Target, a SinR family protein from Vibrio (possibly just one domain of it): MAVYCVSYDLNSPGQKYEKVHEVLKNFSKWYHIMDSTWLISTHYNAIQIRDMISPYLDESDKMFVSRVNEYSGWLTADEWAWLSENV

Starting nanobody (VHH): EVQLLESGGGEVQPGGSLRLSCAASGFTFSDYVMSWYRQAPGKQREWVSTIAPQGMTLWAESVKGRFTISRDNAKNTLYLQMSSLRAEDTAVYYCAKNGSSPFAPPSLSRWYWGQGTLVTVKP

A model of the two together, with the target as the first chain:
């Protein structure tokens, strides 16, 4: 299991946001930490995560998936608690 | 060379069932997320369902609860079990693998597609 940060920038989002959110919520452990940024805990790798989301994206969109190894921030207690439990 | 070969399409009555298969070769099937797409006449190709290597599955809302995607990694085969079929499910169904490298710009033209298998749900 590893924690990944998934961030996206969707052009003409319409139904795309809802569909991307549905994918991310299918991971057993997730946190929607910012508007377009999610944390997920999973045994899938970054390429597999990308390929789970890519059916909802077009060539104008951006998505970045990174593994969280070291982290810091300006976050709420709940966000820190989730990170402490899962990273 | 990546090859995807769909089969199992045919004509069916509303409410009926079909099972589609996709034989895959030319890549390590067990490492990749796989999808089914479909294209009705005069429409754009639309996503149907996706399955991850270890079994996590996703569905388009229009097919949720009616279609079941599965894979047999030992046989390099992707399946789509379709039930409760409706007229709007009539389409050519395609097996798909995202062919983009992890470091190349995204391009739908670089996806790998099969030739498709036609599913016709009679009125």

The site centers on the target's helical stretch from I47 to Y56, where hydrophobic M52, P55 and Y56 lie beside polar Q48, R50 and D51. Helical V23 and N26 and loop residues F27, Y44 and E59 extend the surface. The binder meets it mainly with CDR2 and CDR3, along with CDR1 and framework W47. Numbering is sequential along each chain and follows no antibody scheme. All structures and shifts in binding here are predictions, not measurements.

The first mutant is G to Y at position 55 in CDR2, where the glycine only grazes target Y44. The change is computed to be about neutral, so the starting sequence remains the working design. Tyrosine also just brushes Y44, and binder L58 loses contact with target N26. The ring apparently has room but little to rest against.

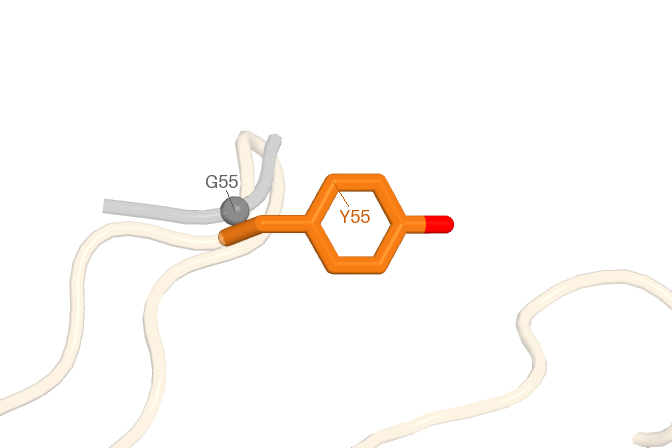
G to Y at position 55, with the old side chain gray and the new one orange; target residues, blue in the close-ups, are too distant to be drawn here. The close-ups each come from a single predicted structure, whose polar contacts are dashed; the text counts only contacts that most of the models share.

Next is G to P at position 99 in CDR3, where the glycine has no consistent contact with the target. This mutant is far more likely to bind, by the model, and becomes the working design. The P99 backbone hydrogen bonds to target R50, while binder L58 comes away from target N26. Replacing flexible glycine probably helps hold the loop in a shape that presents its backbone to the arginine.

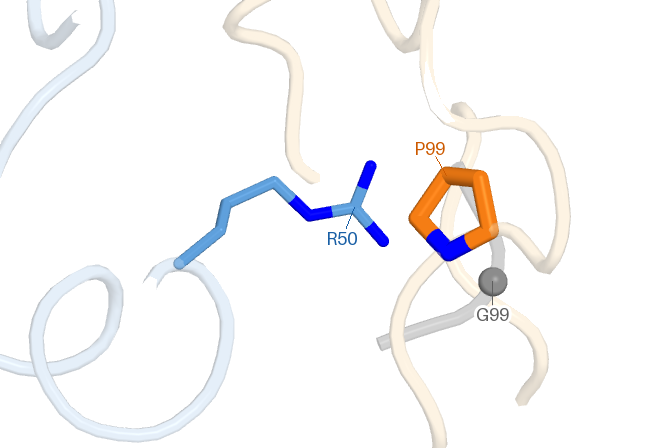
G to P at position 99, with target R50.

In CDR1, D to L at position 31 replaces a residue whose backbone hydrogen bonds to target Q48. The change is computed to be strongly unfavorable. No reliable binding arrangement emerges, so there are no new contacts to read. A backbone bond alone does not explain the preference, though leucine may be poorly suited to this polar spot.

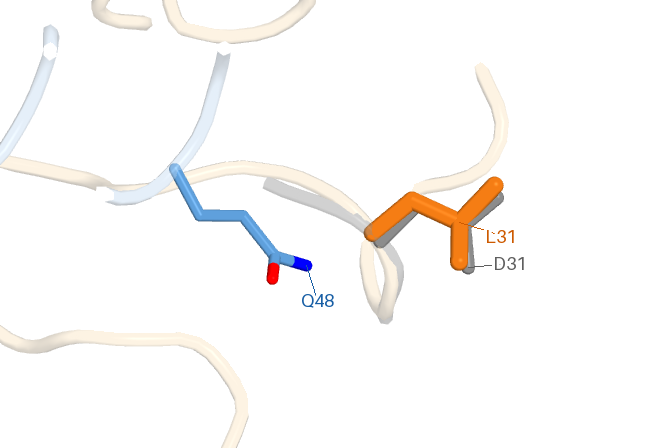
D to L at position 31, overlaid on the working design's pose, with target Q48.

T to M at position 50 lengthens a CDR2 side chain that lightly contacts target D51 and P55. By the model, the mutant is much less likely to bind. Its placement on the target is uncertain, but methionine plausibly needs more space than the facing helix leaves.

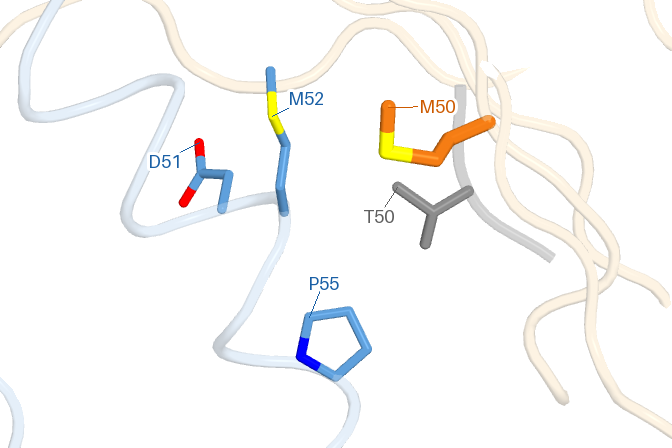
T to M at position 50, with target D51, M52 and P55.

L to H at position 58, also in CDR2, replaces a leucine lying against target V23 and M52. This is computed to be highly unfavorable. The mutant cannot be placed with confidence, and the likely difficulty is that a flat, polar imidazole is a poor partner for those nonpolar side chains.

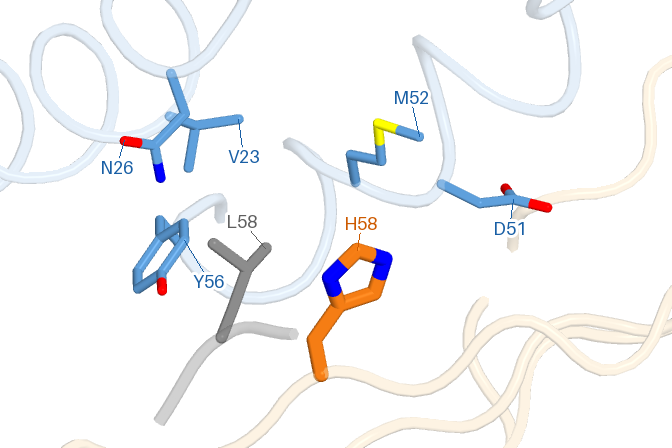
L to H at position 58, with target V23, N26, D51, M52 and Y56.

A to L at position 52 enlarges a CDR2 residue tucked against target Y44 and M52. Binding becomes far less likely, by the model, with no dependable complex to inspect. Since a lone methyl group already reaches the target here, leucine may push the surfaces apart.

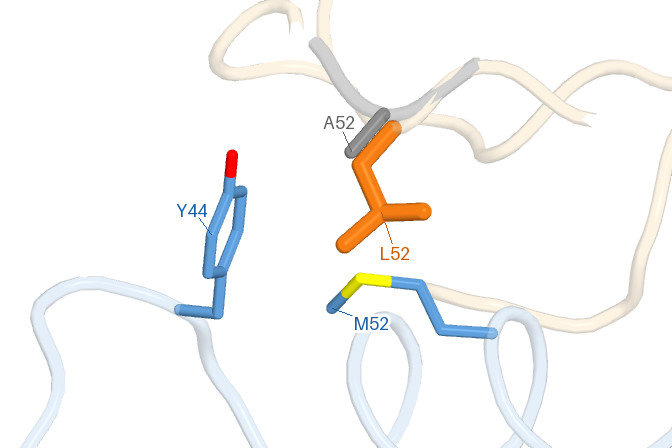
A to L at position 52, overlaid on the working design's pose, with target Y44 and M52.

M to I at position 56 alters the CDR2 side chain resting on target N26, F27 and M52. The computed effect is strongly unfavorable, and the bound geometry is unresolved. Both residues are hydrophobic, which points to shape. Methionine is long and flexible, whereas isoleucine branches next to the backbone and may fail to reach across the same patch.

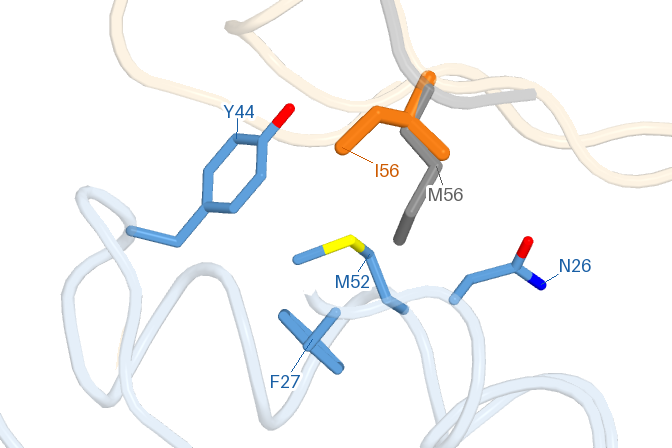
M to I at position 56, overlaid on the working design's pose, with target N26, F27, Y44 and M52.

L to I at position 58 returns to the leucine that contacts target V23 and M52. The change is computed to be favorable and joins P99 in the working design. Isoleucine keeps M52 and trades V23 for target P55 and Y56. Binder M56 picks up V23, while binder N98 loses a hydrogen bond to target S54. Moving the branch without adding bulk seems to let I58 and M56 cover the hydrophobic surface more fully between them.

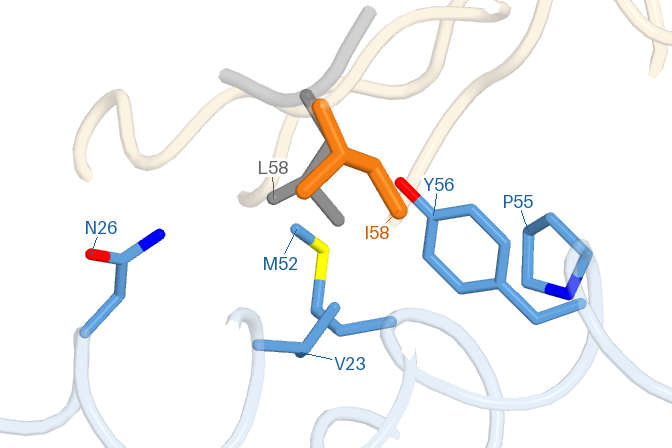
L to I at position 58, with target V23, N26, M52, P55 and Y56.

Q to Y at position 54 replaces a CDR2 glutamine leaning on target Y44. The model makes this mutant much less likely to bind and gives it no trustworthy placement. Aromatic rings can stack well, but only with suitable spacing and angles, and a rigid ring may not fit where the slimmer glutamine does.

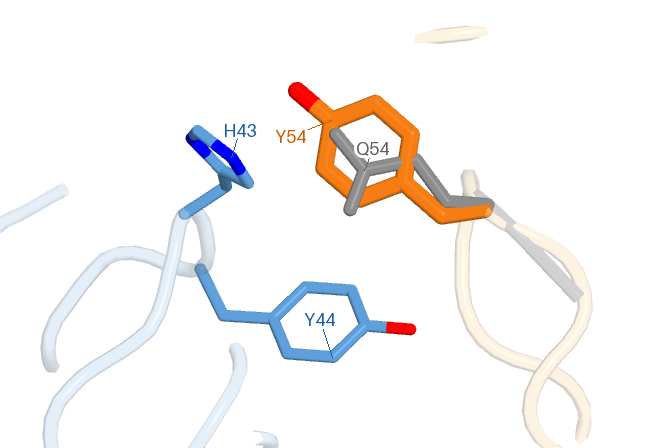
Q to Y at position 54, with target H43 and Y44.

In CDR3, A to E at position 104 puts an acid where alanine just skims target R50. It is computed to be very unfavorable, and how the mutant would sit is unclear. A salt bridge might have been expected, and the contacts do not explain the result. One possibility is that glutamate disturbs the way the CDR3 backbone meets that arginine.

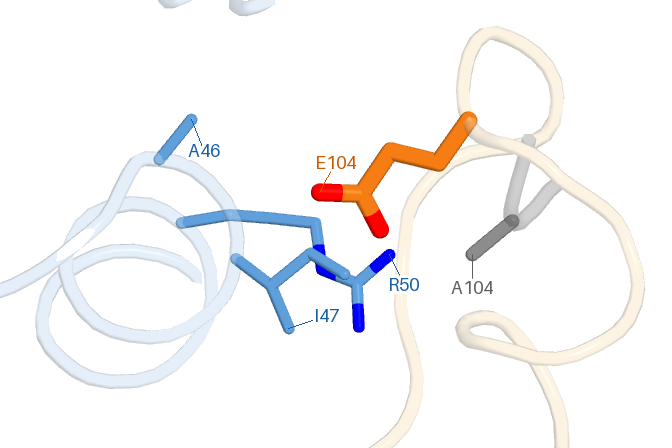
A to E at position 104, overlaid on the working design's pose, with target A46, I47 and R50.

A to I at position 52 again replaces the alanine against target Y44 and M52. This mutant is far less likely to bind, by the model, and yields no convincing complex. With leucine and isoleucine faring alike, the problem is probably size, wherever the branch falls.

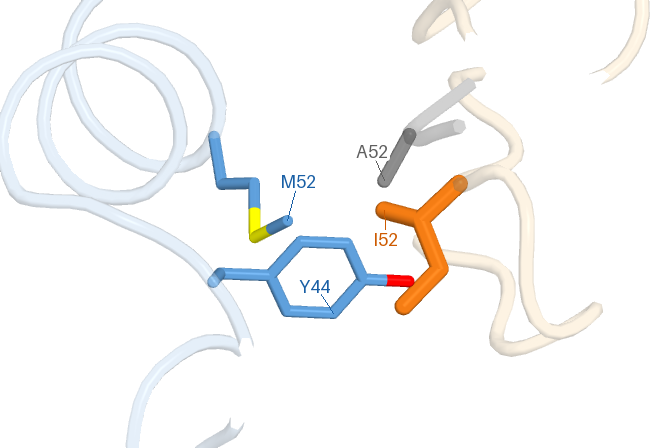
A to I at position 52, with target Y44 and M52.

T to I at position 50 changes a threonine that now sits against target M52. The change is computed to be markedly unfavorable. Isoleucine keeps that contact and binder N98 regains its hydrogen bond to target S54, but binder I58 loses target M52 and P55, and binder M56 loses target V23. Taken with the methionine result, this suggests that a larger side chain here props the rest of CDR2 away from the target. Losing the hydroxyl could also matter in both mutants.

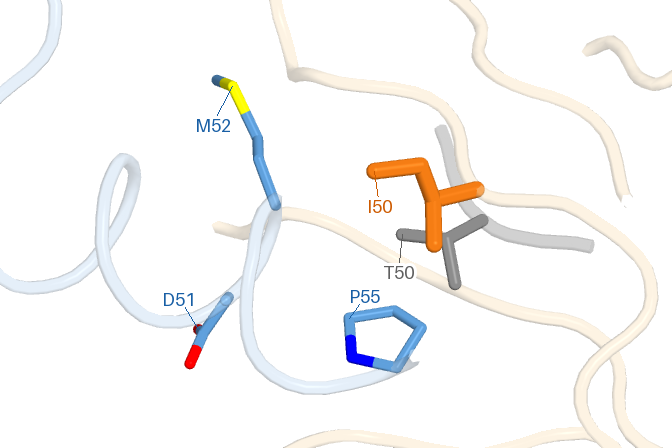
T to I at position 50, with target D51, M52 and P55.

I to F at position 58 swaps the isoleucine on target M52, P55 and Y56 for an aromatic residue. By the model, binding is much less likely, and the mutant's position on the target is in doubt. Phenylalanine is nonpolar yet fares poorly, as histidine does, so this spot appears to need a compact aliphatic shape as well as hydrophobicity.

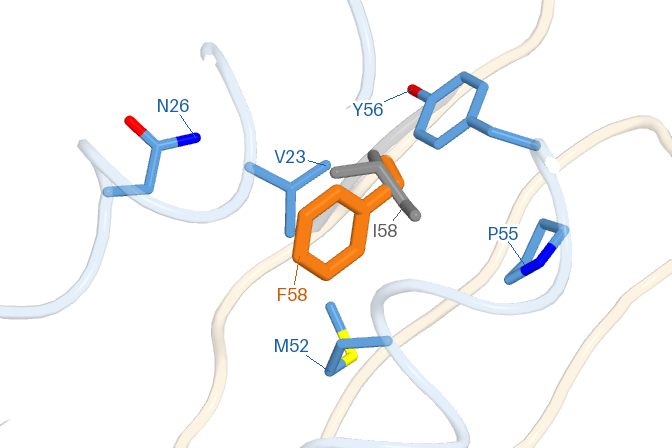
I to F at position 58, overlaid on the working design's pose, with target V23, N26, M52, P55 and Y56.

P to L at position 99 replaces the CDR3 proline whose backbone bonds to target R50. This is computed to be favorable, and the working design now carries L99 with I58. The backbone hydrogen bond survives, and binder A104 settles against R50. The proline ring is evidently not required. Both residues restrict the backbone more than glycine does, and leucine may leave enough freedom for the loop to fit closer around the arginine.

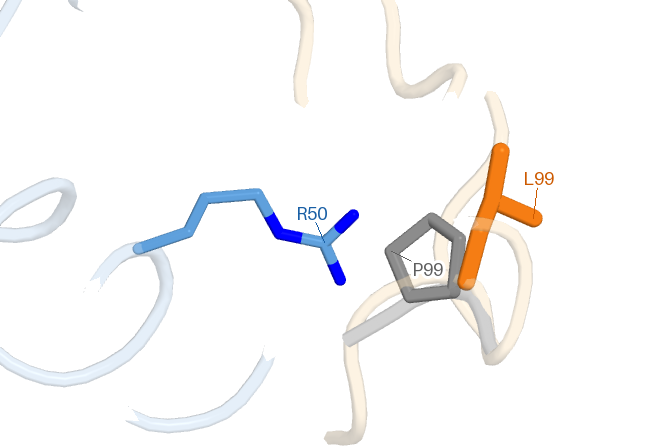
P to L at position 99, with target R50.

Next door, N to G at position 98 removes a side chain that both hydrogen bonds to and rests against target D51. The mutant is less likely to bind, by the model. Glycine hardly reaches D51, and a new backbone hydrogen bond from binder W59 to target Y56 does not make up the difference. The lost amide interaction is the likely cost, perhaps along with a looser loop.

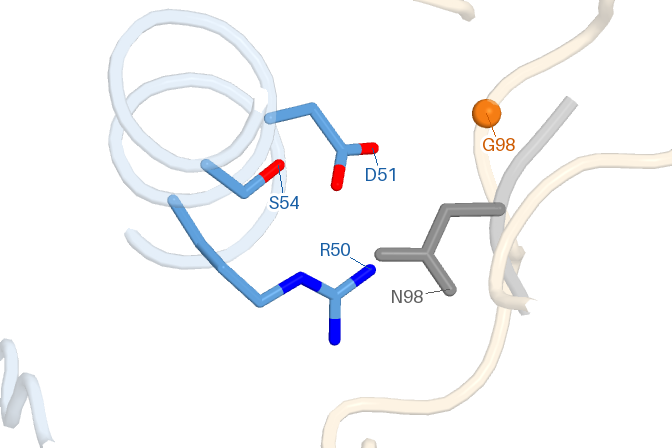
N to G at position 98, with target R50, D51 and S54.

P to H at position 106 changes a CDR3 proline lying against target E59. The computed effect is unfavorable. Histidine keeps that contact and adds a hydrogen bond to the E59 backbone, but binder N98 no longer fits closely against target D51. The new bond may be worth less than the loop shape that proline supports.

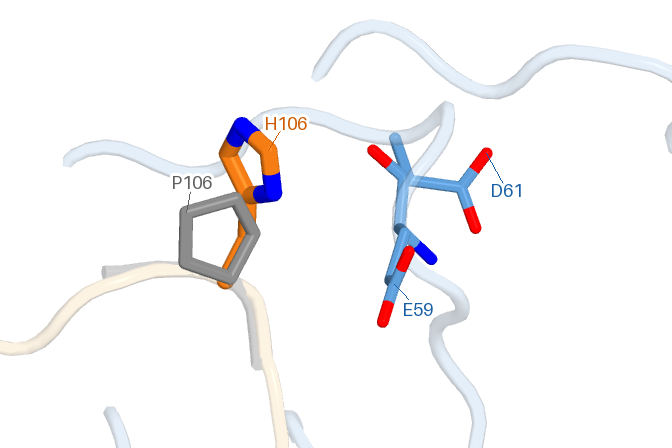
P to H at position 106, with target E59 and D61.

The best design of the series differs from the start by L to I at position 58 and G to L at position 99. It is far more likely to bind than the start, by the model, and its interface is predicted with confidence.

Its sequence: EVQLLESGGGEVQPGGSLRLSCAASGFTFSDYVMSWYRQAPGKQREWVSTIAPQGMTIWAESVKGRFTISRDNAKNTLYLQMSSLRAEDTAVYYCAKNLSSPFAPPSLSRWYWGQGTLVTVKP

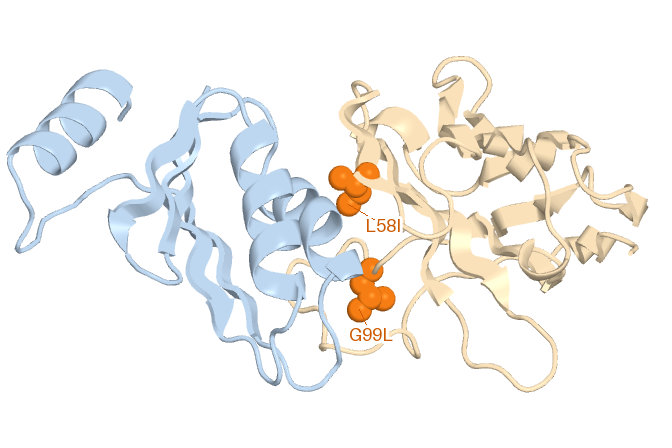
The whole final complex, with the target pale blue, the binder pale orange and the side chains that differ from the start as orange spheres.

For this target, the predictions favor a closely fitted CDR2 over the surface around target M52. On the binder, that means small residues at 50 and 52 (threonine and alanine), glutamine over tyrosine at 54, a long, flexible methionine at 56, and isoleucine at 58 reaching target P55 and Y56. Binder V33, W47, P53 and P102 add packing, and binder E61 forms a salt bridge with target K19, though none of these is varied here.

On the polar side, the predictions favor a CDR3 that offers target R50 its backbone at 99 and 101, with leucine ahead of proline and both well ahead of glycine at 99. They also favor keeping binder N98 on target D51, binder P106 on target E59 and binder D31 by target Q48. The changes they argue against are added bulk at 50 or 52, rings at 54 or 58, isoleucine at 56, leucine at 31, glycine at 98, glutamate at 104 and histidine at 106.